Interviewer: Our target is the gamma subunit of sarcosine oxidase from Pseudomonadota, possibly just one domain of it. Its sequence is: MHDLIPITPLGGQAPRVDTVGAVTVTEVTDRALASVAARMGAEKAAGETLSKTIGAQAPAPSRLAGDTLSAFWTGPDQWMIEAPIDTHEDLAKQLVAAFGSTASATEQTDAWCRFDLSGPHLPQVMEILCPVDTHIWRGGEATRTSIDHLGCFLLCRDPQTFSVIGPRSSAGSLHHALLTACRAAL

The starting design is a 66-residue minibinder: GLSEQEMVEAVQLFMFDQSEKVLEWIRSVIRKAGDSEEARRSLLRLAARYLSRRNYERLRRFLERS

In silico complex, binder last:
């Protein structure tokens, strides 16, 4: 009998933590993700439900909001919701119940990998990685961008805390690109 | 017109989501701009740098239809 051993997106048994100068790049594996898309004609109701779910106004375009349950805008009438996995292993099911007929909810946890960058000078790192001008970012920004030809979400929690969320199957390439940019910029 | 950041965000959104809902959203962003004709031209100029020919033509045709 073989025990199932959880494998991180990078293929390890524990999340990676790497430091380049004063910046730390952390593989984040303890968050549940689910996508919510409002159904046609129910956009306002879905937005109101999202606001109740995260305890904050539903994120406007290019924004994130919330705390323990948080969300970021992924497109018109569409959001990704994040939650601690240890208390929300069935996040998508909870969202299906909460949104009812106003939105669809889709499990996303295993579709993505996430790396958090923390420390000073992150906009200089991002200049190497993507076309987004993050020098004016102050916290609460979220956007789709291309990093190493991968479709990613780039989130700014505050100027010294960025999250990069990319395709799980490409975690190695994404991680390498992030470290390479840190080494070049820092 | 649209700021550079607004244009980059729109082009990147379309790069990864070519749905009609995204196309309509981009059109609405352009219509809200102070000079919507210049906004459309500037967005398409930026799009030509980043999108495949096929996706650029889809975006251009959609926006010129309005």
């Amino acid at each position: 009998m073989h025990d199932l051993i959880p494998i991180t997106p990078l293929g390890g048994q524990a999340p990676r933590v790497d430091t380049v100068g004063a910046v730390t790049v952390t593989e984040v594996t303890d968050r549940a993700l689910a996508s919510v898309a409002a159904r046609m004609g129910a956009e306002k109701a879905a937005g109101e439900t999202l606001s109740k779910t995260i305890g904050a106004q539903a994120p406007a375009p290019s924004r994130l909001a919330g705390d323990t349950l948080s969300a970021f805008w992924t497109g018109p009438d569409q959001w990704m919701i994040e939650a601690p996995i240890d208390t929300h292993e069935d996040l998508a099911k909870q969202l299906v119940a909460a949104f009812g007929s106003t939105a669809s909810a889709t499990e996303q946890t295993d579709a993505w990998c996430r790396f958090d960058l923390s420390g000073p000078h992150l906009p200089q790192v991002m200049e190497i990685l993507c076309p987004v001008d993050t020098h004016i970012w102050r916290g609460g920004e979220a956007t789709r961008t291309s990093i190493d030809h991968l479709g990613c979400f780039l989130l700014c929690r505050d100027p010294q805390t960025f999250s990069v969320i990319g395709p799980r199957s490409s975690a190695g390439s994404l991680h390498h690109a992030l470290l390479t940019a840190c080494r070049a910029a820092l | 017109g649209l700021s550079e950041q607004e244009m980059v965000e729109a082009v990147q959104l379309f790069m990864f989501d070519q749905s009609e809902k995204v196309l309509e959203w981009i059109r609405s962003v352009i219509r809200k701009a102070g000079d919507s004709e210049e906004a459309r031209r500037s967005l398409l100029r930026l799009a030509a740098r980043y999108l495949s020919r096929r996706n650029y033509e889809r975006l251009r045709r959609f926006l010129e239809r309005s």

What is the site like?

Designer: It is mostly strands and loops. The target offers the rings of P61, W73, P76 and P131, polar S62, D77 and Q78, and a strand running from T143 to S146. The structures here are computed, so every effect on binding is a prediction rather than a measurement.

Interviewer: Each round mutates the baseline, the best binder so far. What does E9->K do?

Designer: It is predicted to bind more weakly, so E9 stays. This glutamate in helix 1 hydrogen-bonds to target S62. Lysine may suit that spot less well, but the variant cannot be placed reliably, leaving the cause uncertain.

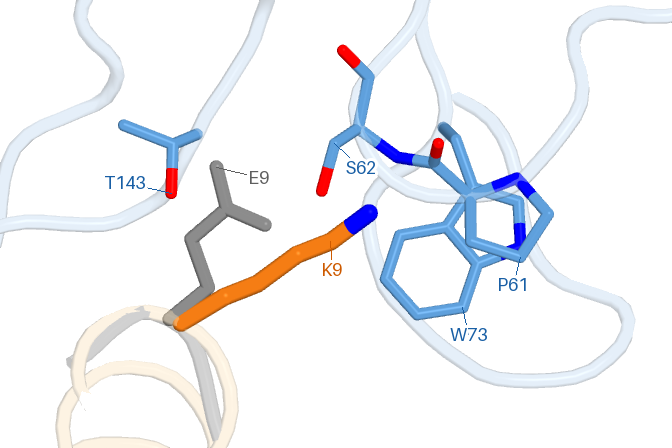
E9->K is overlaid on the earlier pose near target P61, S62, W73 and T143, with the old side chain gray, the new one orange and target residues blue. These views use one predicted model apiece and draw its polar contacts as dashes; only those that persist from model to model count as bonds in the text.

Interviewer: What about V8->Y + E9->T + L13->T?

Designer: The trio outperforms the baseline in silico and replaces it. Y8 keeps valine's contact with target P131, reaches V132 and hydrogen-bonds to T145. T9 trades a hydrogen bond for packing against target S62 and W73, while T13 still meets W73. Binder Q12 loses hydrogen bonds to target R144 and T145. Tyrosine's reach may outweigh that loss, though no mutation is isolated.

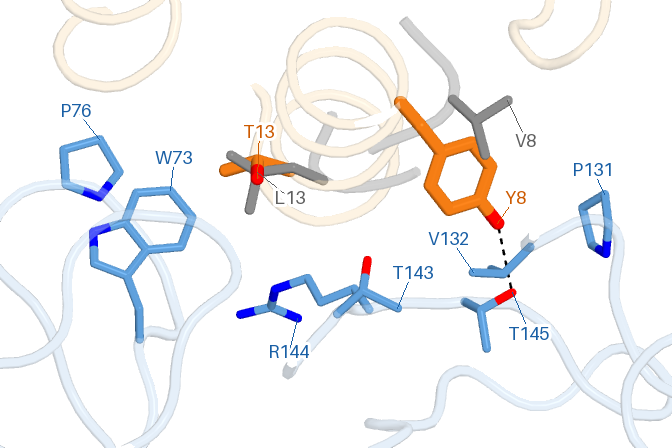
L13->T and V8->Y are shown with target W73, P131, V132 and T145.

Interviewer: And T9->L + Q12->E + K21->H?

Designer: The modelled interaction gets weaker, and all three are dropped. L9 and E12 touch more of the target, but binder T13 loses target W73. In helix 2, H21 makes a hydrogen bond to target D77 where lysine makes a salt bridge. Losing that charge pair may cost more than the added packing returns.

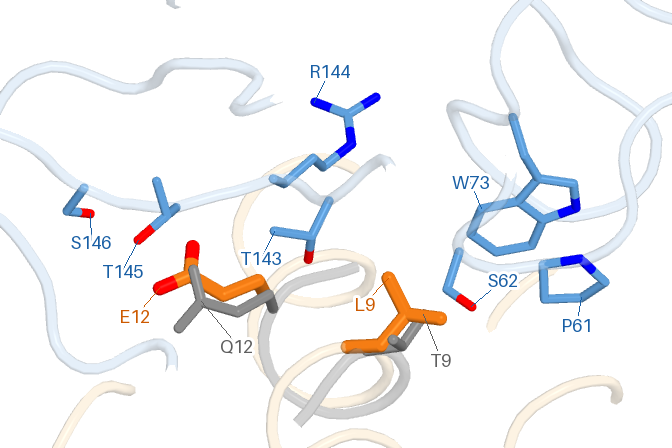
T9->L and Q12->E appear beside target S62, W73, R144 and T145.

Interviewer: How does V22->F fare?

Designer: It is predicted to bind far more weakly, so valine remains. V22, in helix 2, rests against target P76, whereas the variant has no dependable binding arrangement. The larger ring probably lacks room.

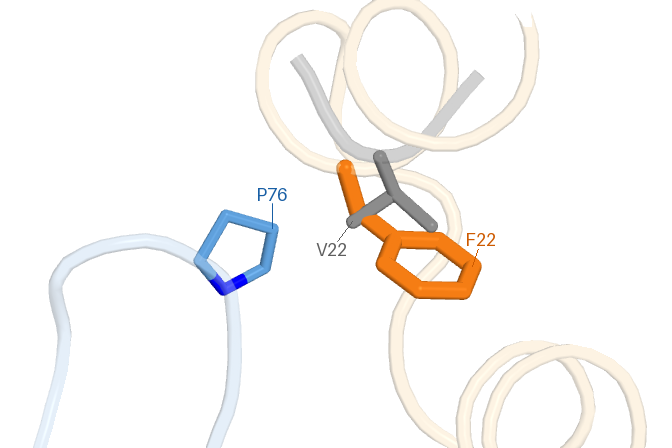
V22->F is shown with target P76.

Interviewer: What happens with F16->Y?

Designer: Predicted binding tightens, and Y16 is kept. Both rings lie against target R144 and G151. Elsewhere in helix 1, Y8 gains packing on target T145, and T9 a hydrogen bond to target S62. The added hydroxyl may subtly change how the helix sits.

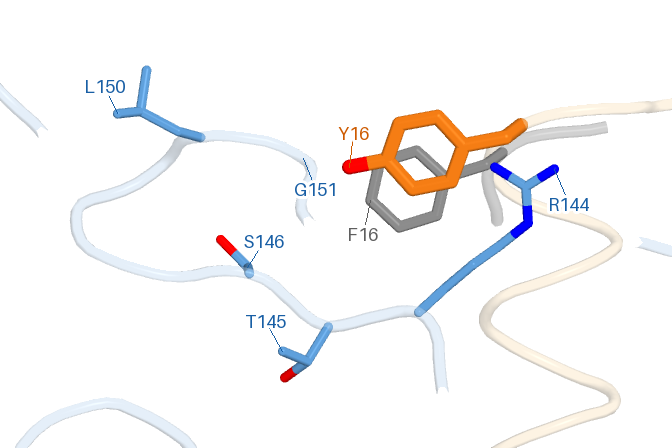
F16->Y appears with target R144, S146 and G151.

Interviewer: And Q12->M?

Designer: The modelled interaction gets stronger, so M12 joins the baseline. Glutamine leans on target R144, while methionine spans R144 and T145. A flexible, nonpolar side chain plausibly suits the carbon portions of these polar residues.

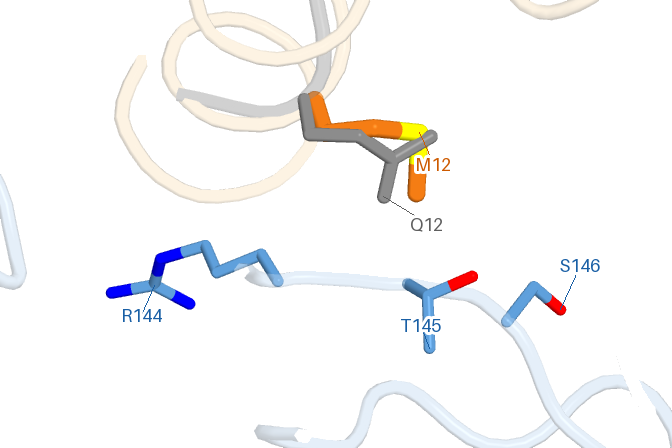
Q12->M is drawn beside target R144, T145 and S146.

Interviewer: What does W25->L do?

Designer: It underperforms by a wide margin in silico and is discarded. From helix 2, tryptophan covers target P61, W73 and P76, but leucine reaches only W73. Binder K21 also loses packing against target D77, although T9 gains a hydrogen bond to target T143. This patch of rings appears to need a broad aromatic partner.

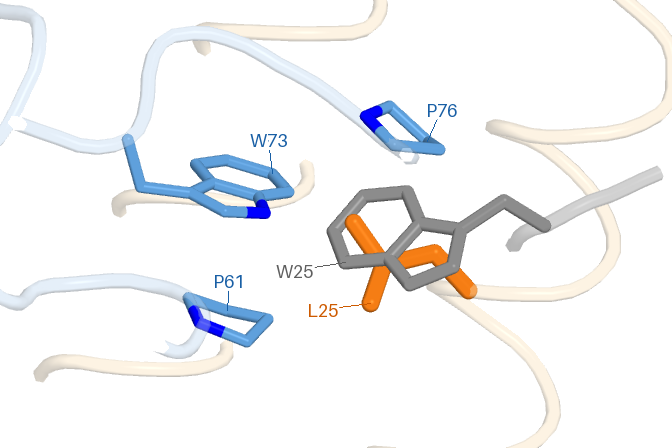
W25->L is shown with target P61, W73 and P76.

Interviewer: How about M15->K?

Designer: This one is predicted to bind more tightly and carries forward. Methionine, in helix 1, has no consistent target contact, and lysine only grazes target S146. Those contacts do little to explain the gain.

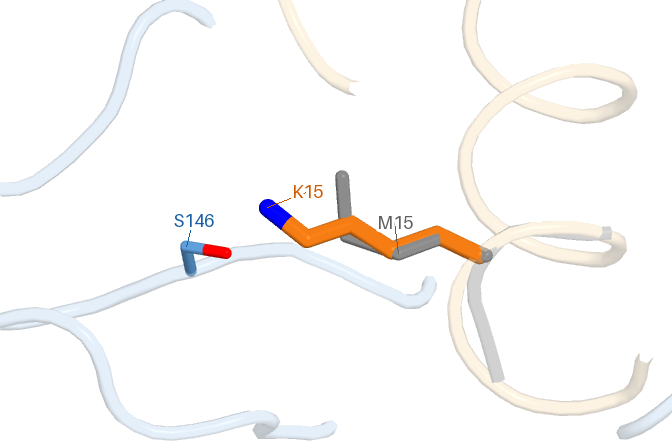
M15->K appears near target S146.

Interviewer: And D17->E?

Designer: Predicted binding is essentially unchanged, so the baseline keeps D17. This loop aspartate just brushes target Q78. The longer glutamate hydrogen-bonds to Q78 and forms a salt bridge with target R144. The cost of shedding water and fixing a flexible side chain may cancel the benefit.

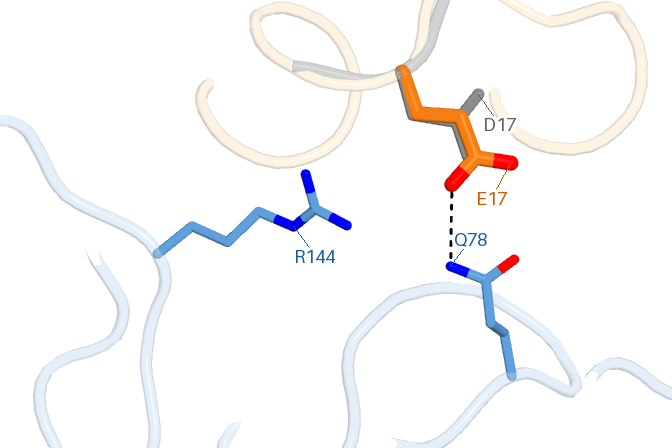
D17->E is drawn with target Q78 and R144.

Interviewer: What comes of T9->E + M12->T + T13->I?

Designer: Together they weaken the modelled interaction, and none is kept. E9 retains the hydrogen bond to target S62 but loses W73, while T12 and I13 keep their predecessors' partners. Binder Y8 gains a hydrogen bond to the backbone of target S146, yet W25 loses target P61 and binder Y50 loses target P131. Reduced packing on the target's rings could be responsible.

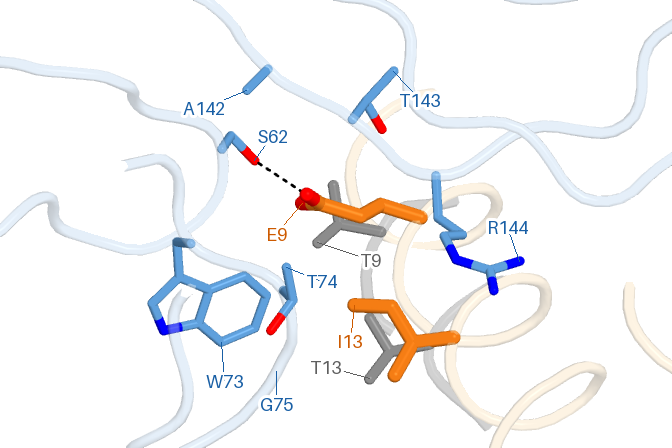
T9->E and T13->I are shown near target S62, W73, T143 and R144.

Interviewer: And M12->Q + Y16->F + W25->Y?

Designer: That combination underperforms in silico, so the baseline stands. All three positions keep their packing partners, but F16 lacks the hydroxyl with which Y16 now hydrogen-bonds to target S146. Binder T9 and K15 gain hydrogen bonds, to target T143 and S146 respectively. Undoing two earlier gains may explain the result, so Y25 cannot be judged separately.

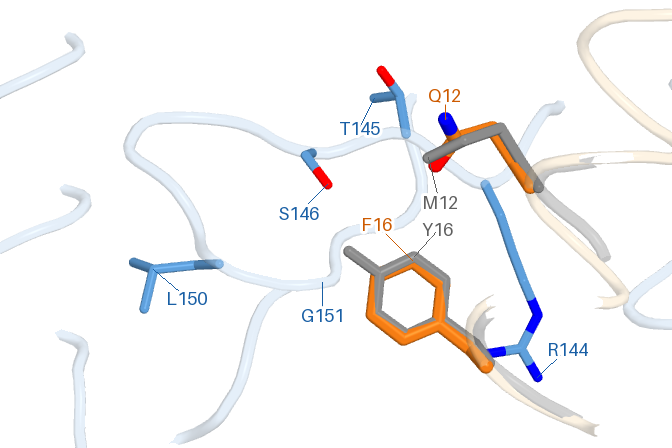
Y16->F and M12->Q appear with target R144, T145, S146 and G151.

Interviewer: What about Q5->E + Y8->H + Y16->F + Y50->F?

Designer: The variant is predicted to bind more weakly and is set aside. H8 only skims the surface, giving up tyrosine's packing and its hydrogen bond to target T145. F16 packs more widely but loses the bond to target S146, and F50 still meets target P131. E5 gains a hydrogen bond to target S62 as T9 loses its own, and binder K21 loses a salt bridge to target E43. Position 8 is one plausible cause among several.

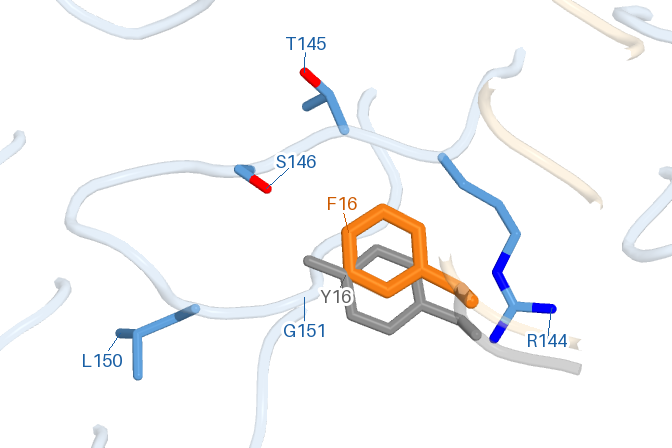
Y16->F is drawn beside target R144, T145, S146 and G151.

Interviewer: How does N55->L do?

Designer: It strengthens the modelled interaction and enters the baseline. Neither residue, in helix 4, makes lasting contact with the target, so the interface offers no explanation. Leucine favors helices more than asparagine does and might steady the fold.

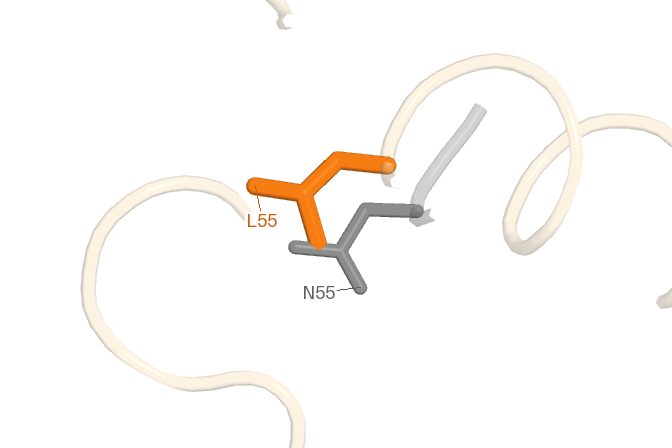
N55->L is shown with no target residue close enough to draw.

Interviewer: And D17->E + A39->S + Y50->H + R54->E?

Designer: The set is predicted to bind more tightly, and all four carry forward. E17 again engages target Q78 and R144. In helix 3, H50 keeps tyrosine's contact with target P131, while positions 39 and 54 remain off the interface. Binder Q5 gains a hydrogen bond to target T143, and K21 loses its bridge to target E43. Since D17->E alone is neutral on an earlier baseline, it cannot simply take the credit.

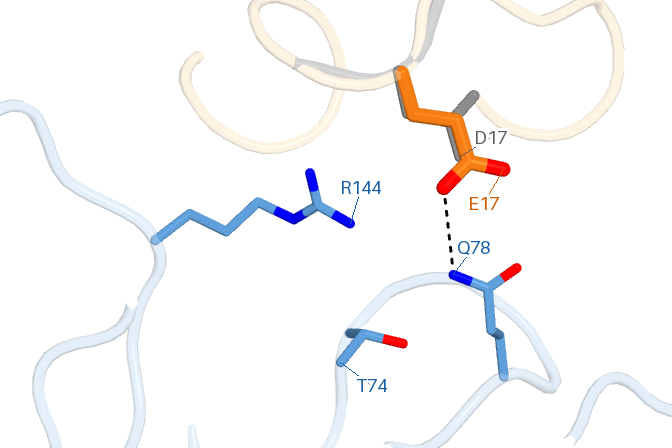
D17->E appears with target T74, Q78 and R144.

Interviewer: What happens with Y8->E + T9->P + E17->K + K21->Q?

Designer: The modelled interaction gets much weaker, and the baseline holds. E8 and P9 scarcely reach the target, and proline may distort helix 1. K17 still hydrogen-bonds to target Q78, and Q21 bonds to the backbone of target P76, but the salt bridges to target R144 and D77 vanish. Binder Q5 and K15 lose hydrogen bonds too, so the blame cannot be assigned to one mutation.

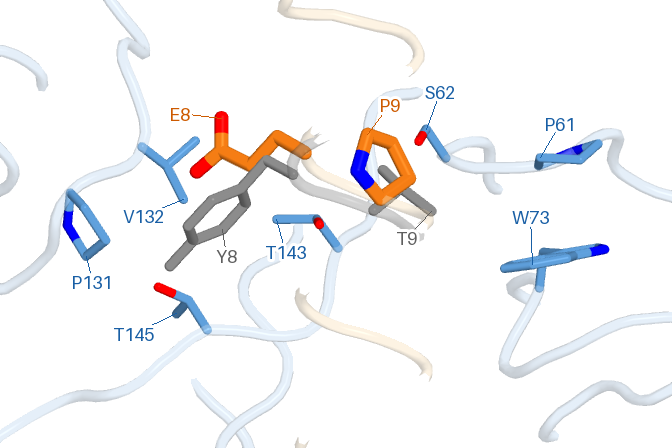
Y8->E and T9->P are shown with target S62, W73, P131, V132 and T145.

Interviewer: Which design comes out best overall?

Designer: The baseline formed by D17->E + A39->S + Y50->H + R54->E. It is predicted to bind far more tightly than the start, with a confidently modelled interface. Its sequence is: GLSEQEMYTAVMTFKYEQSEKVLEWIRSVIRKAGDSEESRRSLLRLAARHLSRELYERLRRFLERS

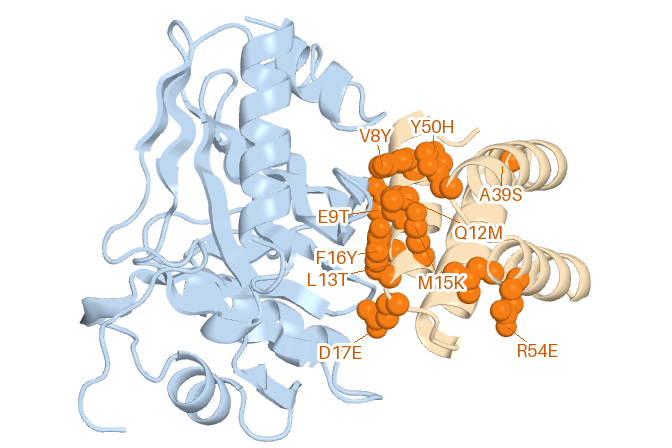
The final complex shows the target in pale blue and the binder in pale orange, with side chains that differ from the start as orange spheres.

Interviewer: So what does this target want from a binder?

Designer: The predictions favor broad aromatic side chains: W25 across target P61, W73 and P76, Y8 against target P131, V132 and T145, and Y16 on target R144 and G151 with a hydrogen bond to S146. They also favor flexible, nonpolar M12 over target R144 and T145, compact V22 beside target P76, lysine at 15 and, away from the interface, leucine at 55.

Evidence from combined mutations supports small threonines at 9 and 13 against target W73, and positive K21 opposite target D77. Negative E17 complements target R144, though it brings no predicted gain alone. The models argue against shrinking W25 to leucine, putting a bulky ring at 22 or lysine at 9, and stripping away helix 1 packing together with the salt bridges.